# Fitting a nanobody to a DUF5675 family protein

A phenylalanine on a helix, with other aromatic rings nearby, distinguishes this site on a DUF5675 family protein from Helicobacter pylori. The binder is a 125-residue nanobody. All structures and binding effects described here are predictions and may be mistaken.

Target sequence, possibly a single domain: MSKLMILKINRIKQNSKFTSGRFELLDNGQVIQNGATLELGLGECIANGEYSIKWYFSPKNKLFVPLLYSDTLDQNRYIEIHVGNTTKDTQGCILIGKYPTGNGDSIGESRLALYELQFNTKFHEFKVIIS

Starting nanobody: QVQLVESGGGSVQAGGSLRLSCAASGKTSSIDIMGWFRQAPGKEREGVAALTWSGTPFYYADSVKGRFTVSLDNAKNTVYLQMNSLKPEDTALYYCAAIDYSRYGGGDPRDLAYWGQGTQVTVSA

In silico complex, binder last:
């Protein structure tokens, strides 16, 4: 039986320059991956809440990434979970990594974290909960 | 084009070890990641271990963590799967796969891989 996995993102620090957080990937309630997230600062992040994803081939990153959507977030805004280490690598997407770096304004091992997410989810769709 | 040839399979008693090899040839510079997959009779193919083409592991199935190690010999364009503490449940046909994201032209991302022919691993109790 295929169960819909959940990626929980907990935003931990937010100011005018960045939003940093942690994530957990849950399979049937069990954490099977965790790491760090980084987004733009106040007023430039998507709202807390629940999102669906579909796998999208990002021409910029040249790999498959989750593309978020919901009743309040149109998929044509192209808000992705993708690779990058600092907020200079995003215009509104959620960056994923294995751990925070710097003074919490950057993340490390972003590509490895995304590859691990691809394998753990088997490229199946999942829900994203941001809080 | 990438060609993959697996070797190193065989029969072993539980608790034993085997090392699988996967030699890559052709346009190997285009490879992004390499992985090992396995399929037991009557079961779906499952991922076992994977690493980047620079040699950094990033995935192990829970059932093999601590027992299997994936590695890369850059000079030989060969990926290894060192399998220790083997269990009867590890019995399967093991496949090497190379994924090149630049091949994407539409469709399911799971179809991007080049596959080897497989090598059988049989672990007896």
């Amino acid at each position: 039986m295929s169960k819909l996995m959940i990626l929980k993102i907990n935003r931990i620090k937010q100011n005018s320059k960045f939003t940093s957080g942690r994530f957990e990937l849950l399979d049937n309630g069990q954490v099977i991956q965790n790491g760090a997230t980084l987004e733009l600062g106040l007023g430039e992040c998507i709202a807390n809440g629940e999102y669906s994803i579909k796998w999208y081939f990002s021409p910029k990153n040249k790999l498959f990434v989750p593309l978020l959507y919901s009743d309040t977030l149109d998929q044509n805004r192209y808000i992705e979970i993708h690779v990058g280490n600092t907020t200079k690598d995003t215009q509104g997407c959620i960056l994923i990594g294995k751990y925070p770096t710097g003074n919490g304004d950057s993340i490390g091992e972003s590509r490895l974290a995304l590859y691990e997410l691809q394998f753990n989810t088997k490229f199946h769709e999942f829900k994203v909960i941001i809080s | 084009q990438v060609q993959l040839v697996e070797s190193g399979g065989g029969s072993v008693q539980a608790g034993g070890s085997l090392r699988l090899s996967c030699a890559a040839s052709g346009k190997t510079s285009s490879i992004d990641i390499m992985g090992w997959f396995r399929q037991a009779p009557g079961k779906e193919r499952e991922g076992v271990a994977a690493l980047t083409w620079s040699g950094t592991p990033f995935y192990y199935a829970d059932s093999v963590k601590g027992r299997f190690t994936v590695s890369l010999d850059n000079a030989k364009n060969t990926v290894y799967l060192q399998m220790n503490s083997l269990k009867p449940e590890d019995t399967a046909l093991y496949y090497c796969a190379a994924i090149d994201y630049s091949r994407y032209g539409g469709g399911d991302p799971r179809d991007l891989a080049y596959w080897g022919q497989g090598t059988q691993v049989t672990v007896s109790a």

Numbering runs sequentially along each chain, without an antibody scheme. At the start, that phenylalanine, target F119, is surrounded by binder I33, F37, A50, F58 and Y59. Binder CDR3 covers a neighbouring patch that includes target F57, F64 and F123. Each trial mutates the best design so far and is compared with it.

## Trial 1: A50F, F58W and Y101Q

Together, A50F and F58W in CDR2 and Y101Q in CDR3 are far inferior by the score. No reliable pose emerges. The first two enlarge side chains touching target F119, while the third removes a ring that lay against target L63 and F64. Crowding or lost packing could be responsible, and the starting design is kept.

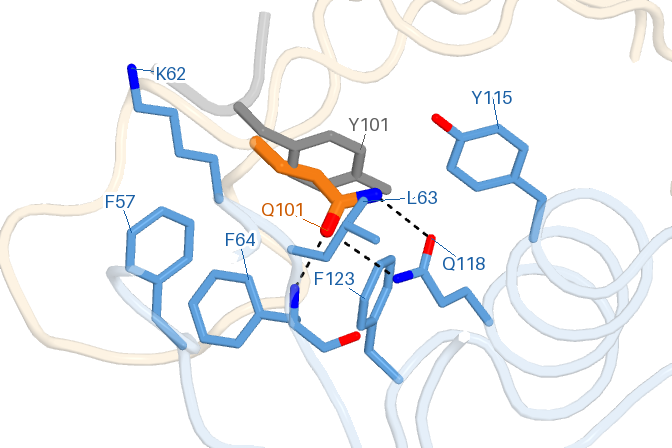
Binder Y101Q near target F64 and Q118, with the old side chain gray, the new one orange and target residues blue. Here and below, any dashes link polar atoms that lie close in one sampled model; the discussion ignores those that don't recur across predictions.

## Trial 2: Y101V

Y101V is inferior by the score and is dropped. The tyrosine packed against target L63 and F64 and hydrogen-bonded to Q118, whereas valine only grazes target F57 and K62. Contacts shift elsewhere too, but valine is probably too short to fill this space.

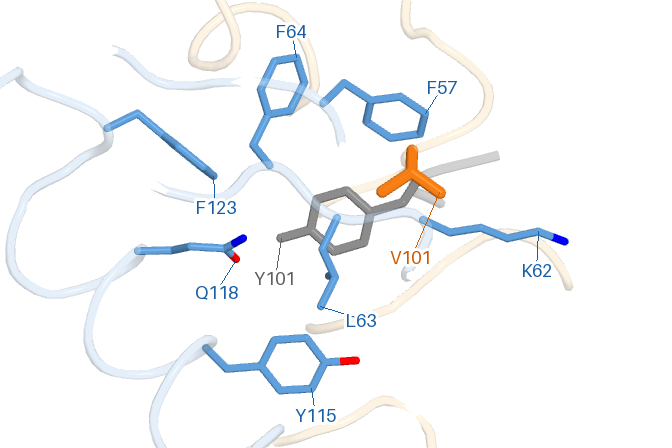
Binder Y101V near target F57, K62, F64 and Q118.

## Trial 3: Y101F

The score rates Y101F superior, making it the best design so far. Without the hydroxyl, the hydrogen bond to target Q118 disappears, and the ring now sits among target F64, Y115 and F123. Aromatic packing appears to matter more than that bond in this pose.

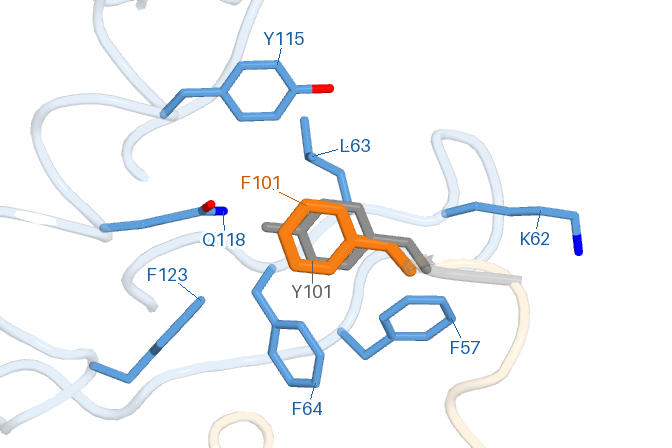
Binder Y101F near target F64, Y115, Q118 and F123.

## Trial 4: I33V

I33V, in CDR1, proves inferior by the score, so isoleucine stays. It touches both target Y115 and F119, but valine retains only Y115. The extra carbon seems necessary to span these rings, which lie a helical turn apart.

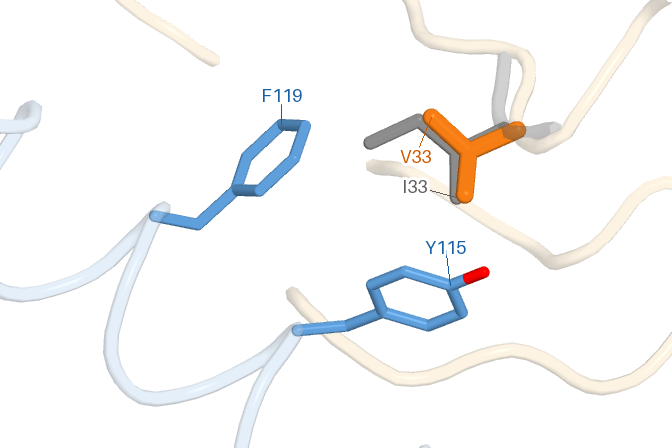
Binder I33V beside target Y115 and F119.

## Trial 5: I33K, Y59F and F101N

Combining I33K, Y59F and F101N gives a far inferior score, and none is retained. The model cannot place this variant with confidence. Charged and polar groups replace hydrophobic side chains that both touched target Y115, and binder Y59, beside target F119 and N120, loses its hydroxyl. Their separate effects are unknown.

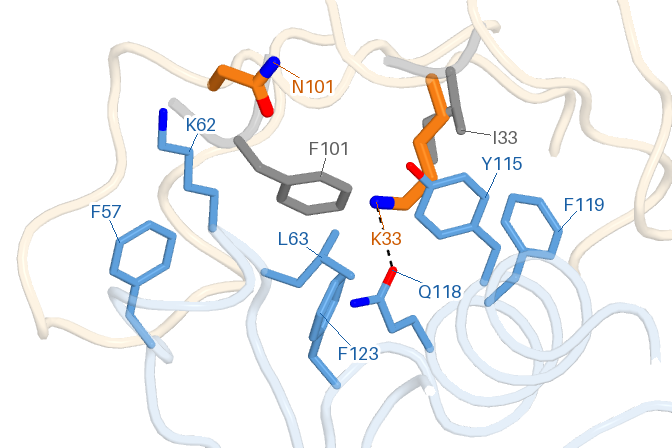
Binder F101N and I33K near target Y115, F119 and F123.

## Trial 6: Y104V

With Y104V in CDR3, the design is far inferior by the score and is discarded. The tyrosine rested on target F57 and F64, and no dependable pose survives its replacement. A small branched side chain presumably cannot cover those rings as a broad, flat one does.

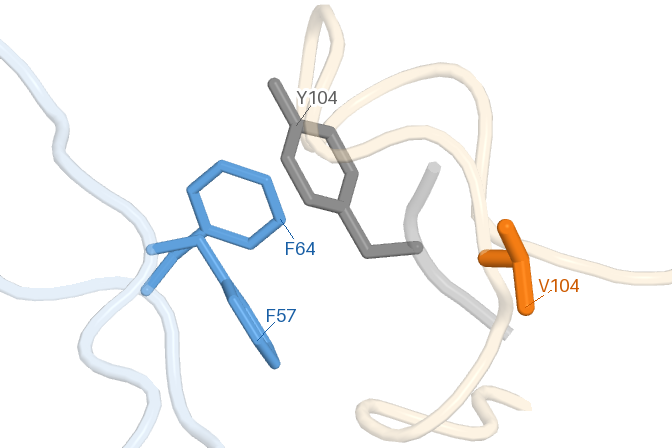
Binder Y104V beside target F57 and F64.

## Trial 7: T52V

T52V, in CDR2, is about level by the score, so threonine remains. Valine keeps the contact with target Y115 and adds target L112, while binder F101 loses touch with target F123. The gain and loss may cancel.

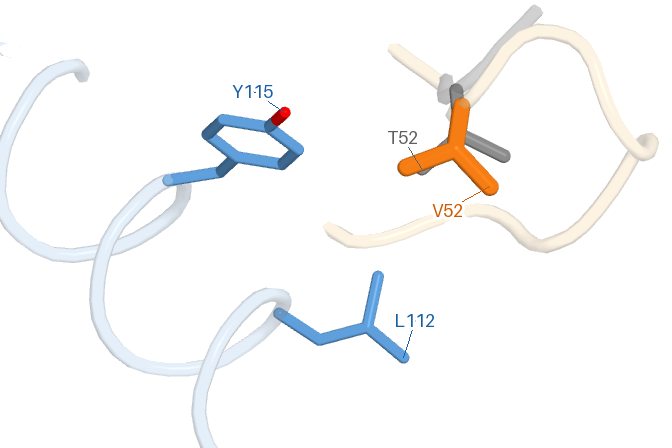
Binder T52V beside target L112 and Y115.

## Trial 8: F58L, Y104I and R110L

The score finds the set of F58L, Y104I and R110L far inferior, and it is rejected. Its pose is uncertain. Previously, binder F58 lay along target Y115, E116 and F119, binder Y104 covered target F57 and F64, and binder R110 packed against target F123 and hydrogen-bonded to H124. The aliphatic replacements offer neither rings nor polar groups, but no single mutation can be blamed.

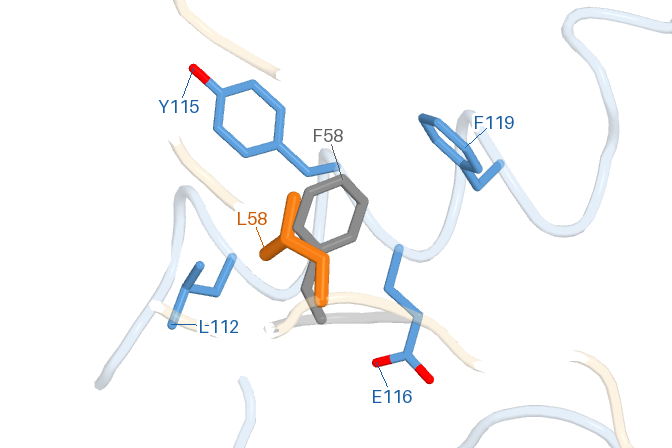
Binder F58L, laid onto the earlier design's pose, near target Y115, E116 and F119.

## Trial 9: Y104L

Y104L is far inferior by the score, and tyrosine is kept. Leucine reaches farther than valine, yet it too yields no trustworthy pose. Hydrophobicity alone seems insufficient against target F57 and F64, although the roles of the tyrosine's ring and hydroxyl remain unseparated.

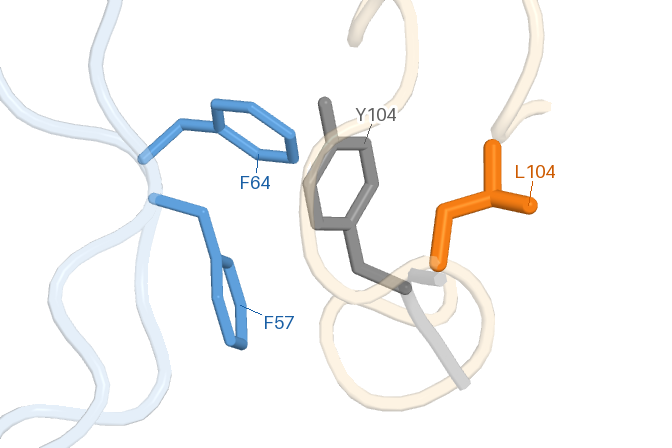
Binder Y104L beside target F57 and F64.

## Trial 10: F101G

A far inferior score follows F101G, which is not carried forward. Glycine removes the ring nestled among target F64, Y115 and F123, and no convincing complex is predicted. It probably leaves a cavity and may also loosen CDR3.

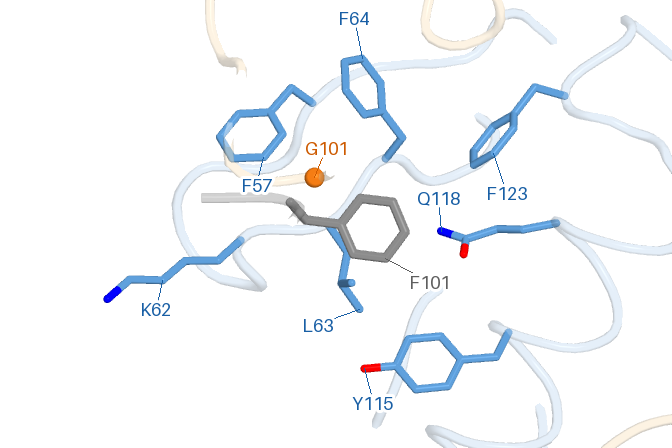
Binder F101G near target F64, Y115 and F123.

## Trial 11: S102L

S102L, in CDR3, is far inferior by the score and is set aside. Leucine packs against target K62, which serine only brushed, and binder R110 gains packing with target H124. However, binder F101 loses target F64 and F123. The added bulk may dislodge its more valuable neighbour.

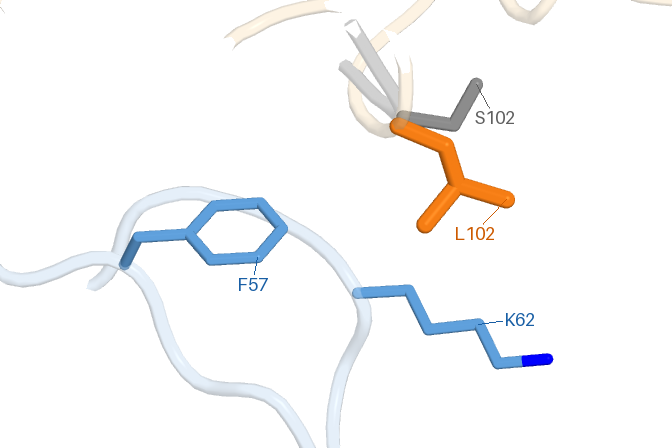
Binder S102L near target F57 and K62.

## Trial 12: Y59L

By the score, Y59L in CDR2 is far inferior, so tyrosine stays. It lay against target F119 and N120, and the leucine variant has no reliable placement. This partly polar edge may need the tyrosine's reach, flat face or hydroxyl.

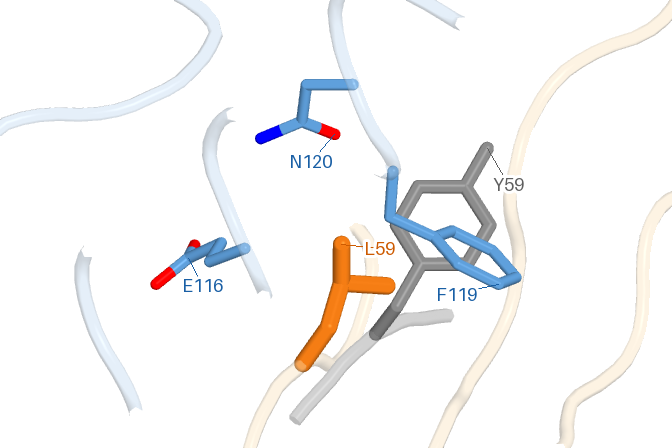
Binder Y59L near target E116, F119 and N120.

## Trial 13: T52S

T52S is superior by the score and becomes the best design so far. Serine still touches target Y115, and binder F58 gains a contact with target L112. Since the similarly sized threonine and valine fared alike, removing the branch may give CDR2 room to settle against the helix.

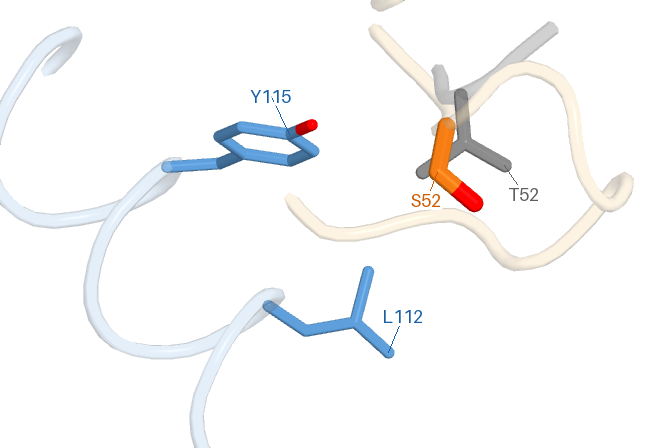
Binder T52S beside target L112 and Y115.

## Trial 14: A50Y

On its own, A50Y scores as far inferior and is dropped. Alanine fitted against target F119, whereas tyrosine gives no credible pose. The present arrangement probably lacks room for a ring here.

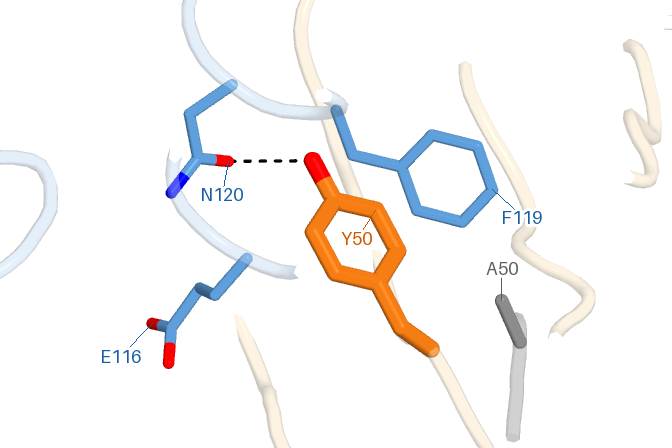
Binder A50Y near target E116, F119 and N120.

## Trial 15: F101S

The score marks F101S as far inferior, and phenylalanine is retained. Serine makes no lasting target contact in place of the packing against F64, Y115 and F123. Binder I33 also loses target F119, and new contacts from binder D32 and R110 do not compensate. Once more, position 101 appears to need a ring.

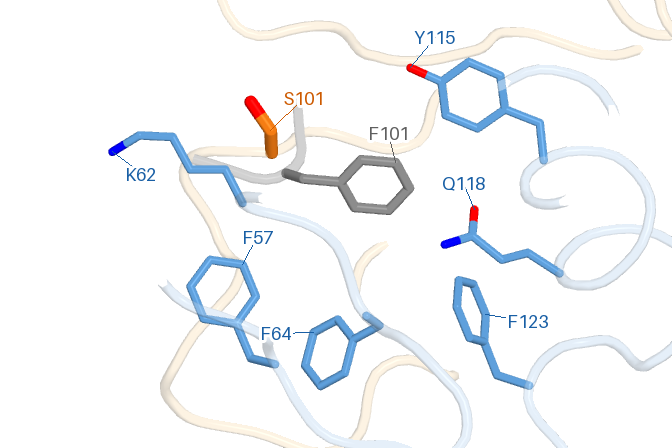
Binder F101S near target F64, Y115 and F123.

## Trial 16: A50Y, F101Y and A113L

Jointly, A50Y, F101Y and A113L are superior by the score, and all are carried forward. The pose shifts. Binder Y50 extends from target F119 to E116 and N120, hydrogen-bonding to the latter. Binder Y101 packs against target F57, L63, F64, Y115 and Q118, with hydrogen bonds to Q118 and the F64 backbone. In CDR3, where A113 had no stable contact, leucine meets target F119, K122 and F123.

Binder D32 gains a hydrogen bond to target Y115, while binder S52, T56 and F58 lose target Y115, L112 and F119, respectively. A50Y alone was unfavourable, and phenylalanine earlier outscored tyrosine at 101, so the new pose may be what accommodates both tyrosines. A113L was never tested alone and cannot be given the credit.

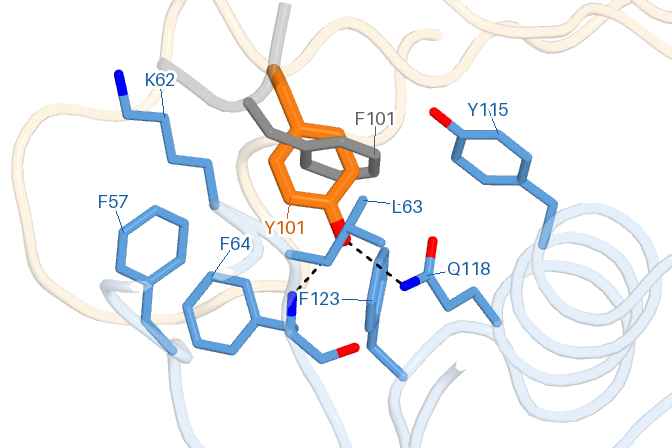
Binder F101Y near target F57, L63, F64, Y115 and Q118.

## What the predictions favor

The best design overall comes from trial 16. It is far superior to the start by the score and has a confidently predicted interface. It carries A50Y, T52S and A113L, with position 101 restored to tyrosine.

Final nanobody: QVQLVESGGGSVQAGGSLRLSCAASGKTSSIDIMGWFRQAPGKEREGVAYLSWSGTPFYYADSVKGRFTVSLDNAKNTVYLQMNSLKPEDTALYYCAAIDYSRYGGGDPRDLLYWGQGTQVTVSA

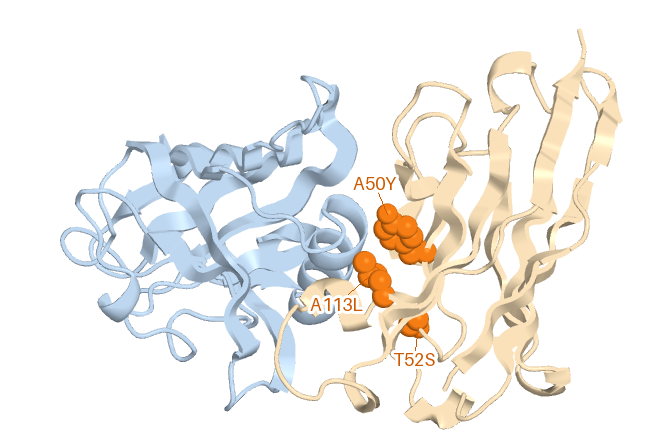
The final complex, with the target pale blue, the binder pale orange and side chains that differ from the start as orange spheres.

The predictions favor hydrophobic cover around target F119, supplied in the final model by binder I33, F37, Y50, A97, I99 and L113. Isoleucine suits position 33 better than valine, apparently by bridging target Y115 and F119. On the adjoining patch around target F57 and F64, they favor an aromatic ring at binder 101 and tyrosine at 104. Along the helix, they favor tyrosine over leucine at binder 59 and a small serine at 52. Binder F58 and R110 also contribute modelled contacts, though neither was tested alone.

The changes to avoid are small or nonaromatic side chains at binder 101, aliphatic replacements at 104, and leucine's bulk at 102. Tyrosine at binder 50 is favored only together with Y101 and L113, in the shifted pose where it can reach target N120.